Editing a nanobody against a CTA2 subfamily 1 protein from Sebaldella

Target sequence: MLENIKSKKITGKKIRTNNNKIDEIISLWKEVPTLGLSGDIYAVYYNYESDFNGDFDFLIGSENSALKDFADIKEGKYMIWTADSQDAVGSAWQKIWNTELDRAYESDFEVYSQDGSIKIFIGIK

Starting nanobody, numbered sequentially along the chain: QVQLQESGGGLVQAGGSLRLSCAASGNISSVLFMGWYRQAPGKEREFVAAIFRDGSTDYADSVKGRFTISRDNAKNTVYLQMNSLKPEDTAVYYCASVPPVYWGQGTQVTVSS

Predicted structure:
Amino acid sequence: MLENIKSKKITGKKIRTNNNKIDEIISLWKEVPTLGLSGDIYAVYYNYESDFNGDFDFLIGSENSALKDFADIKEGKYMIWTADSQDAVGSAWQKIWNTELDRAYESDFEVYSQDGSIKIFIGIK
Amino acid sequence: QVQLQESGGGLVQAGGSLRLSCAASGNISSVLFMGWYRQAPGKEREFVAAIFRDGSTDYADSVKGRFTISRDNAKNTVYLQMNSLKPEDTAVYYCASVPPVYWGQGTQVTVSS
Repeated sequence: MLENIKSKKITGKKIRTNNNKIDEIISLWKEVPTLGLSGDIYAVYYNYESDFNGDFDFLIGSENSALKDFADIKEGKYMIWTADSQDAVGSAWQKIWNTELDRAYESDFEVYSQDGSIKIFIGIK
Repeated sequence: QVQLQESGGGLVQAGGSLRLSCAASGNISSVLFMGWYRQAPGKEREFVAAIFRDGSTDYADSVKGRFTISRDNAKNTVYLQMNSLKPEDTAVYYCASVPPVYWGQGTQVTVSS
């Protein structure tokens, strides 16, 4: 589903990584319970070096945390996938990478709602 | 939504063993991982162990080789087997599911010398 999303700032903990360093992404997720986040959890991919093959910043955070790292979700058009499990998140990313989308590569993000729903937002030109 | 309840804590002598349980309400197989964290008096909460959806596990260096995390999906329960306990393992142990982050209430483990 395609939607227009207003900009927002997410504060949290950031690493610089890439899609070939899944262990670094997992290591950040292991820290998340100790960060004191509340509300919906955002996982944000931004400051792309190039495309999904290059390095990017990866931040896990929330809208209202006191943590000092931040990601700016850019206002714009997003293609949205809904997932009901972590297996579905992995499957959705595989589809995204194998689909010819006109991706903006500005900010992409996942939202983990407290009711257990998951949405993946992919920025589109 | 997931609710988590820990049990199995208690007082044990150094060198002894305890097994913690974390019973979940809700489907824990849908999260990225279930984990154990601990907090000693005056210290920050720290990671102890995780079990991921694919069954893979990870441990803090301080417990590697002594603690084992496991999962019974039929009982919707995660376990932490703690062997060769040391006084420095004394803490409140918390179960967590991630993401989103849900916590249990914690169970006290006290290891006497």

All structures here are computer models, and every binding outcome is a prediction drawn from them, not a measurement.

1. Q: What does V31F, in the binder's CDR1, do? A: The mutant ranks about level with the starting design. The binder's Val31 only grazes the target's Gln86, and Phe31 does the same, so the larger aromatic side chain finds no new surface to cover. The starting design remains the running best.

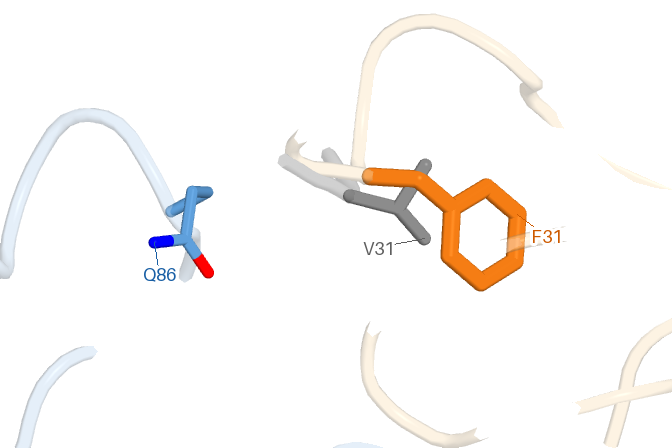
V31F beside the target's Gln86, with the old side chain in gray, the new one in orange and target residues in blue. Here and below, any dashes link polar atoms that lie close in one sampled model; the text goes by what most predictions agree on, which may be fewer bonds.

2. Q: How does P100T, in CDR3, fare? A: Predicted affinity rises. The binder's Pro100 rests against the target's Gln114, whereas Thr100 lightly brushes the target's Tyr112, Ser113 and Gln114. Elsewhere, the binder's Ala96 gains contact with the target's Pro33. Since threonine's own contacts are faint, the benefit may come from releasing proline's backbone constraint and letting CDR3 settle differently. P100T is carried forward into the running best.

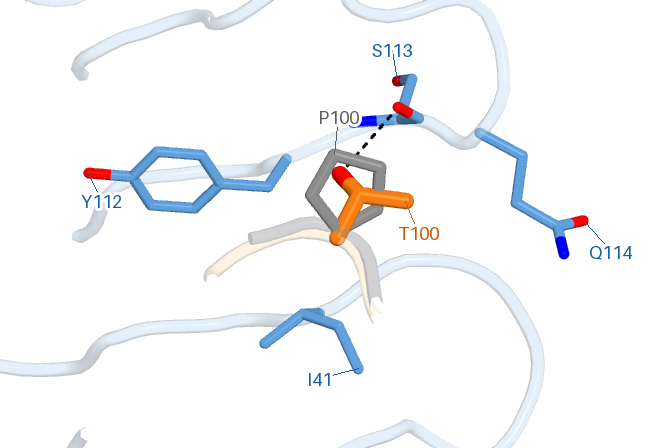
P100T with the target's Ile41, Tyr112, Ser113 and Gln114.

3. Q: What follows from S56R, in CDR2? A: Predicted binding is essentially unchanged. The binder's Ser56 has no consistent contact with the target, and the much longer Arg56 just reaches the target's Ile26. Its positive charge gains no salt bridge, which suggests that it lies at the margin of the interface. The edit is not kept.

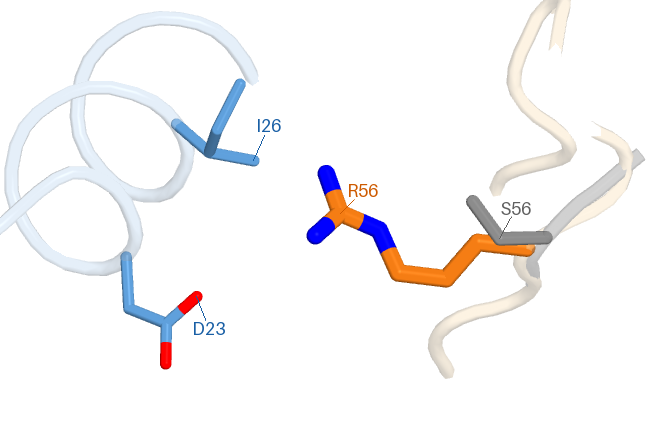
S56R with the target's Asp23 and Ile26.

4. Q: What is the effect of F33P, in CDR1? A: The mutant ranks far below the running best. The binder's Phe33 lies against Trp29 and Lys30 in a target helix, where its ring suits the tryptophan and the hydrocarbon stem of the lysine. With proline, no reliable bound arrangement emerges, so the new contacts are unknown. Losing the ring is a plausible cause, and proline may also distort the backbone. Phe33 stays in the binder.

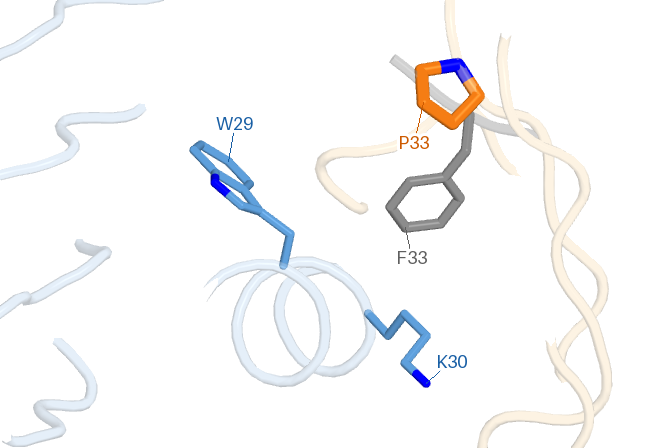
F33P, with the mutant laid onto the earlier design's pose, beside the target's Trp29 and Lys30.

5. Q: How does L32F, in CDR1, compare with the running best? A: The two rank about the same. The binder's Leu32 sits against the target's Trp29 and Gln86. Phe32 keeps Gln86 but exchanges Trp29 for the target's Ile26. Trading one hydrophobic partner for another appears to be an even bargain, and the running best keeps its leucine.

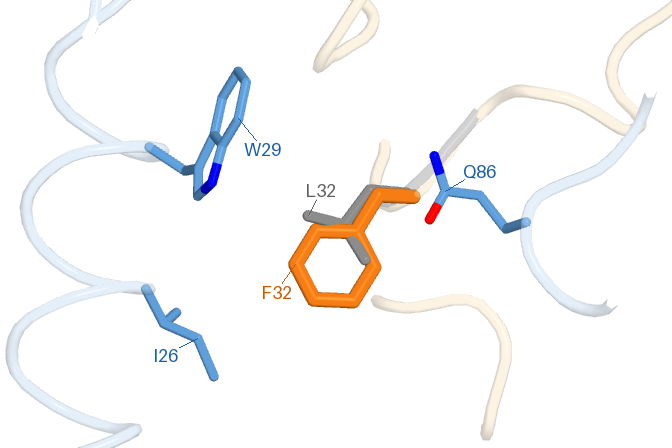
L32F with the target's Ile26, Trp29 and Gln86.

6. Q: What happens with F33I, in CDR1? A: It is predicted to bind worse. Like phenylalanine, the binder's Ile33 touches the target's Trp29 and Lys30, but other contacts rearrange. The binder's Leu32 swaps packing against the target's Gln86 for a backbone hydrogen bond to it. Binder Arg53 moves its packing from target Gln86 to Asp87, and binder Val101 moves from target Pro33 to Ile41. A branched side chain probably covers this patch less well than a flat ring, although both are hydrophobic. The edit is dropped.

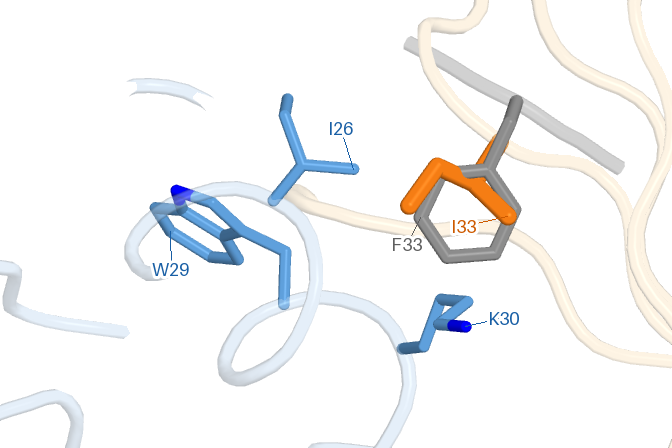
F33I with the target's Ile26, Trp29 and Lys30.

7. Q: Where does P99A, in CDR3, rank? A: Far lower than the running best. The binder's Pro99 nestles against the target's aromatic Trp29 and Tyr112, while Ala99 holds no lasting contact. The binder's Val98 and Val101 also let go of the target's Pro33, with Val98 now meeting the target's Gln86. Proline rings often fit well against aromatic faces, and this one may also hold CDR3 in shape. Alanine appears to do neither job, and Pro99 is retained.

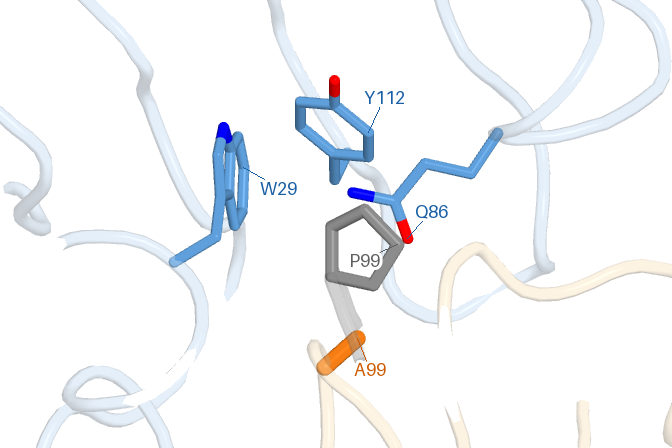
P99A with the target's Trp29, Gln86 and Tyr112.

8. Q: What does S30M, in CDR1, change? A: The ranking hardly moves. The binder's Ser30 makes a backbone hydrogen bond to the target's Gln86. Met30 preserves it and also spreads over the target's Asp84, Ser85, Gly116, Ser117 and Ile118, while the binder's Asp58 gains packing against the target's Lys30. The contacts do not explain why this wider footprint brings no predicted gain, though much of the added surface is polar. The running best keeps serine.

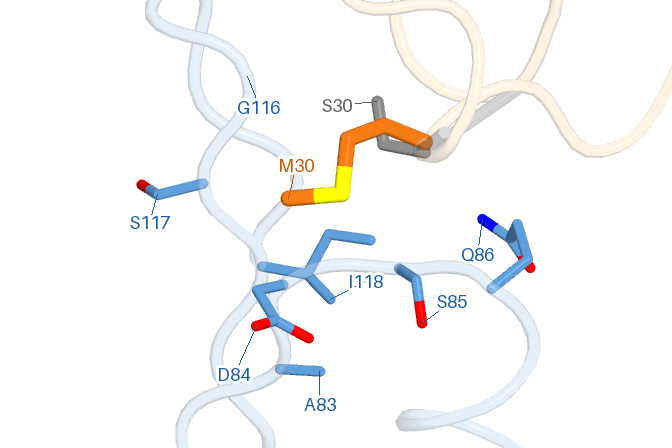
S30M with the target's Ala83, Asp84, Ser85, Gln86, Gly116, Ser117 and Ile118.

9. Q: How does D58L, in CDR2, turn out? A: Predicted affinity falls. The binder's Asp58 forms a salt bridge with the target's Lys30, but uncharged Leu58 merely skims that lysine and the target's Thr34. The pose shifts: binder Phe33 leaves target Trp29 and Lys30 for Val32 and Pro33, and binder Tyr37 moves its hydrogen bond from the backbone of target Lys30 to that of Pro33. The charge pair seems to keep the binder aligned along the helix. The edit is discarded.

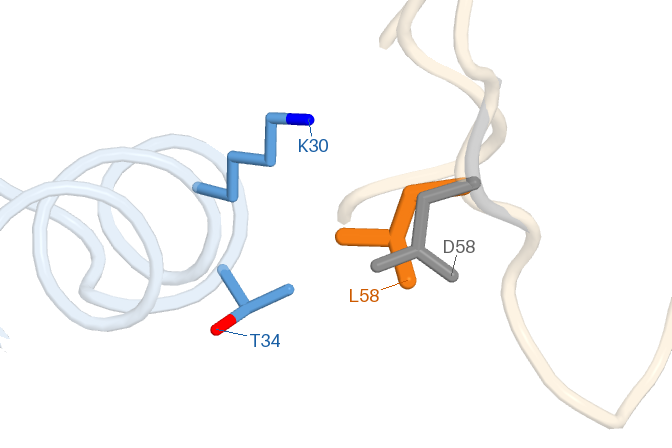
D58L, with the old binder laid onto the new pose, beside the target's Lys30 and Thr34.

10. Q: What comes of F33N, in CDR1? A: The mutant is predicted to bind much worse. The binder's Phe33 covers the target's Trp29 and Lys30, and with a small polar amide in its place the modelled complex is too uncertain to read contacts from. Together with the proline and isoleucine mutants, this suggests that the site needs a broad hydrophobic face, which isoleucine only partly supplies. The running best is unchanged.

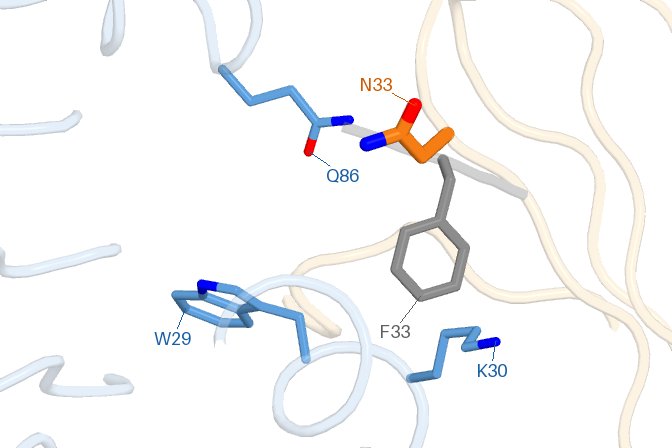
F33N with the target's Trp29, Lys30 and Gln86.

11. Q: How does R53S, in CDR2, fare? A: It ranks roughly even with the running best. The binder's Arg53 leans on the target's Gln86 and forms a salt bridge with the target's Asp87, whereas Ser53 has no stable contact. Binder Val101 also switches from target Pro33 to Ile41. Unlike the salt bridge from the binder's Asp58, this one seems dispensable, perhaps because water competes well for its charges. The edit is not carried forward.

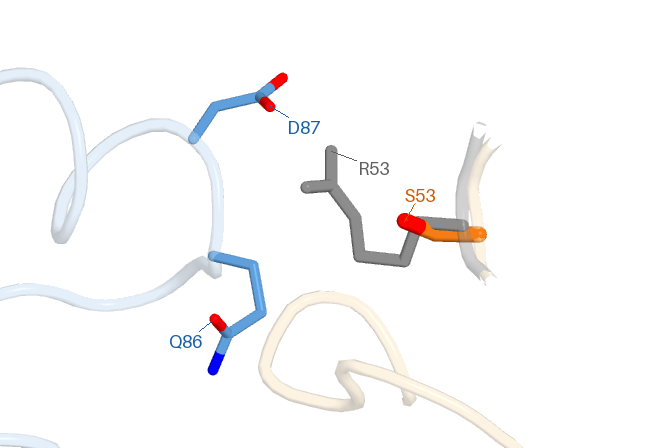
R53S with the target's Gln86 and Asp87.

12. Q: What does V31F do in CDR1 when the binder carries Thr100? A: The mutant ranks higher. Phe31, like Val31, makes only glancing contact with the target's Gln86, and the differences lie elsewhere. Binder Ser30 gains a backbone-to-backbone hydrogen bond with target Gln86, binder Leu32 reaches target Ile26, and binder Tyr102 settles against target Gln114, while binder Val101 loses target Pro33. The ring may act indirectly by adjusting how the loops sit. The same edit was neutral with Pro100, so its value appears to depend on context. V31F joins P100T in the running best.

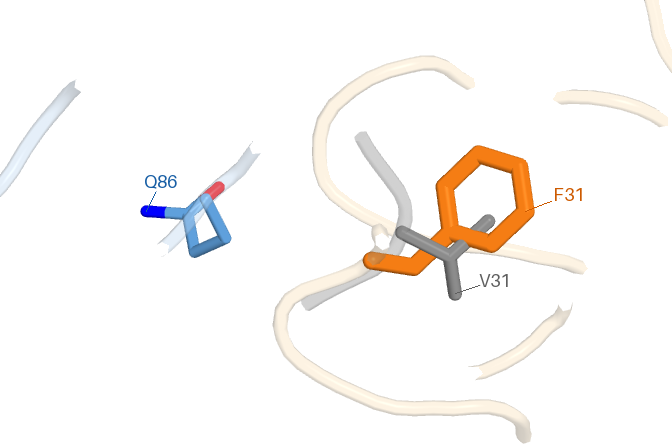
V31F in the binder carrying Thr100, beside the target's Gln86.

13. Q: What is the result of T100D, in CDR3? A: Predicted affinity falls sharply. The binder's Thr100 brushes the target's Tyr112 and Ser113, and Asp100 does likewise, adding a light touch on Gly116. The backbone-to-backbone hydrogen bond with the target's Gln86 passes from binder Ser30 to Ser29, which also bonds to the backbone of target Asp84. Binder Leu32 loses target Ile26, and binder Pro99 loses target Gln86. Unlike neutral proline or threonine, aspartate may suffer from placing an unpaired charge near the loop carrying the target's Asp115. Thr100 stays.

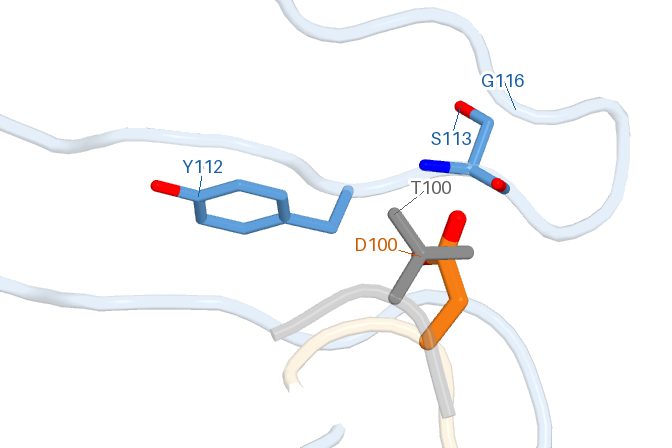
T100D with the target's Tyr112, Ser113 and Gly116.

14. Q: How does P99T, in CDR3, compare? A: It ranks much lower than the running best. The binder's Pro99 now touches the target's Trp29, Gln86 and Tyr112, but Thr99 keeps only Tyr112. The pose shifts, and binder Ser30 loses its backbone-to-backbone bond with target Gln86. Binder Leu32 also parts from target Ile26, and binder Ala96 from target Pro33. As with alanine, the likely cost is losing a rigid ring that fits against the tryptophan. The edit is set aside.

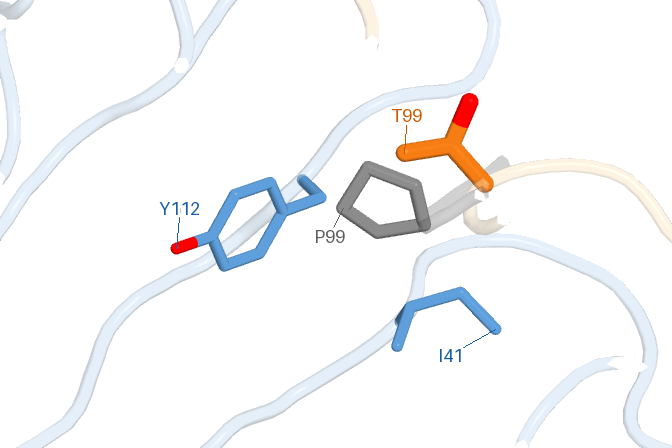
P99T, with the old binder laid onto the new pose, beside the target's Ile41 and Tyr112.

15. Q: What happens with V98L, in CDR3? A: The mutant is predicted to bind far worse. The binder's Val98 fits against the target's Trp29 and Pro33, and Leu98 keeps both while adding the target's Val32. However, binder Pro99 loses target Gln86, and the backbone-to-backbone bond with Gln86 moves from binder Ser30 to Ser29, as it does in T100D. The longer side chain may crowd a snug site and displace the surrounding loops. The running best keeps valine.

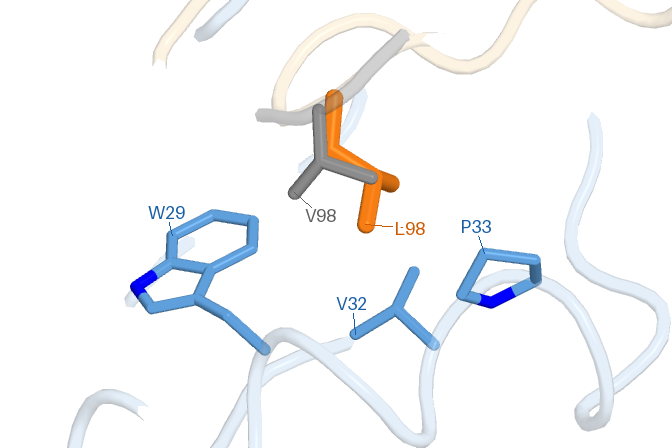
V98L with the target's Trp29, Val32 and Pro33.

16. Q: What does P99Y, in CDR3, do? A: Predicted affinity falls steeply. Where the binder's Pro99 meets the target's Trp29, Gln86 and Tyr112, Tyr99 lies against Tyr112 and Gly116. The pose shifts, bringing new contacts such as binder Phe33 with target Pro33. But binder Val98 loses that proline, binder Leu32 loses target Ile26, and binder Tyr102 loses its hydrogen bond to the backbone of target Gln114. Small, polar and aromatic replacements all give up the target's Trp29, pointing to a need for proline's particular shape. The edit is not kept.

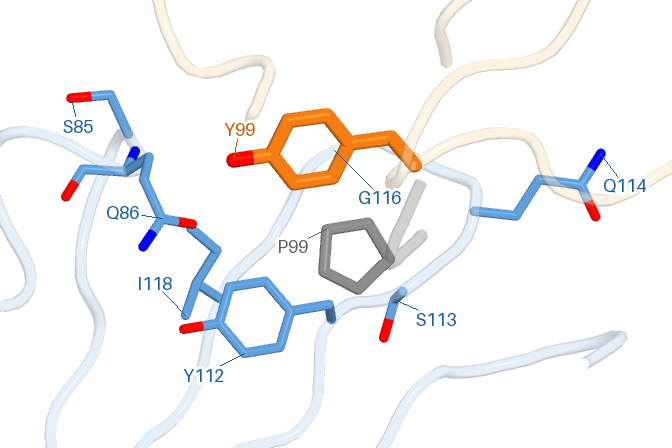
P99Y, with the old binder laid onto the new pose, beside the target's Ser85, Gln86, Tyr112, Ser113, Gln114, Gly116 and Ile118.

The best design overall carries P100T and V31F. It ranks far higher than the starting design, and its interface is predicted with confidence.

Final sequence: QVQLQESGGGLVQAGGSLRLSCAASGNISSFLFMGWYRQAPGKEREFVAAIFRDGSTDYADSVKGRFTISRDNAKNTVYLQMNSLKPEDTAVYYCASVPTVYWGQGTQVTVSS

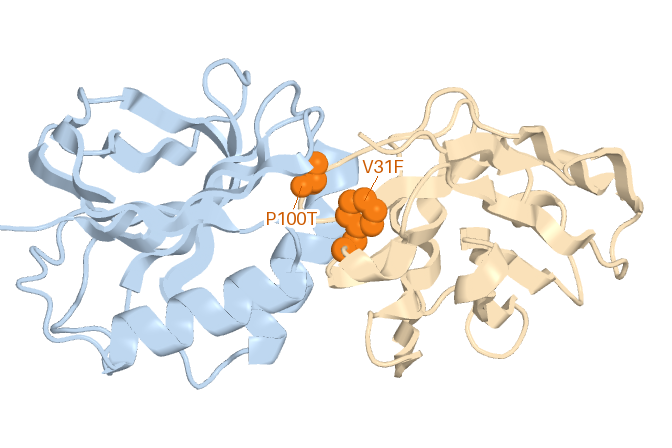
The whole final complex, with the target in pale blue, the binder in pale orange and the side chains that differ from the start as orange spheres.

What the predictions favor against this target is a close fit to its helical patch of Trp29, Lys30 and Pro33, together with nearby Tyr112. On the binder, that means an aromatic ring at position 33, a compact valine at 98, proline at 99, and an acidic side chain at 58 to pair with the target's Lys30. The binder's Tyr37, Phe47, Phe52, Tyr102 and Trp103 also contact the target, but their importance is untested. Neutral threonine is favored at binder position 100 and, with it in place, phenylalanine at 31. Binder positions 30, 32, 53 and 56 tolerate the replacements tried without gaining from them.

The predictions argue against giving up the binder's Phe33 or Pro99, lengthening Val98, removing the charge of Asp58, or putting aspartate at 100. Extra contact alone does not raise predicted affinity, and the favored edits appear to work by improving how neighboring residues meet the target.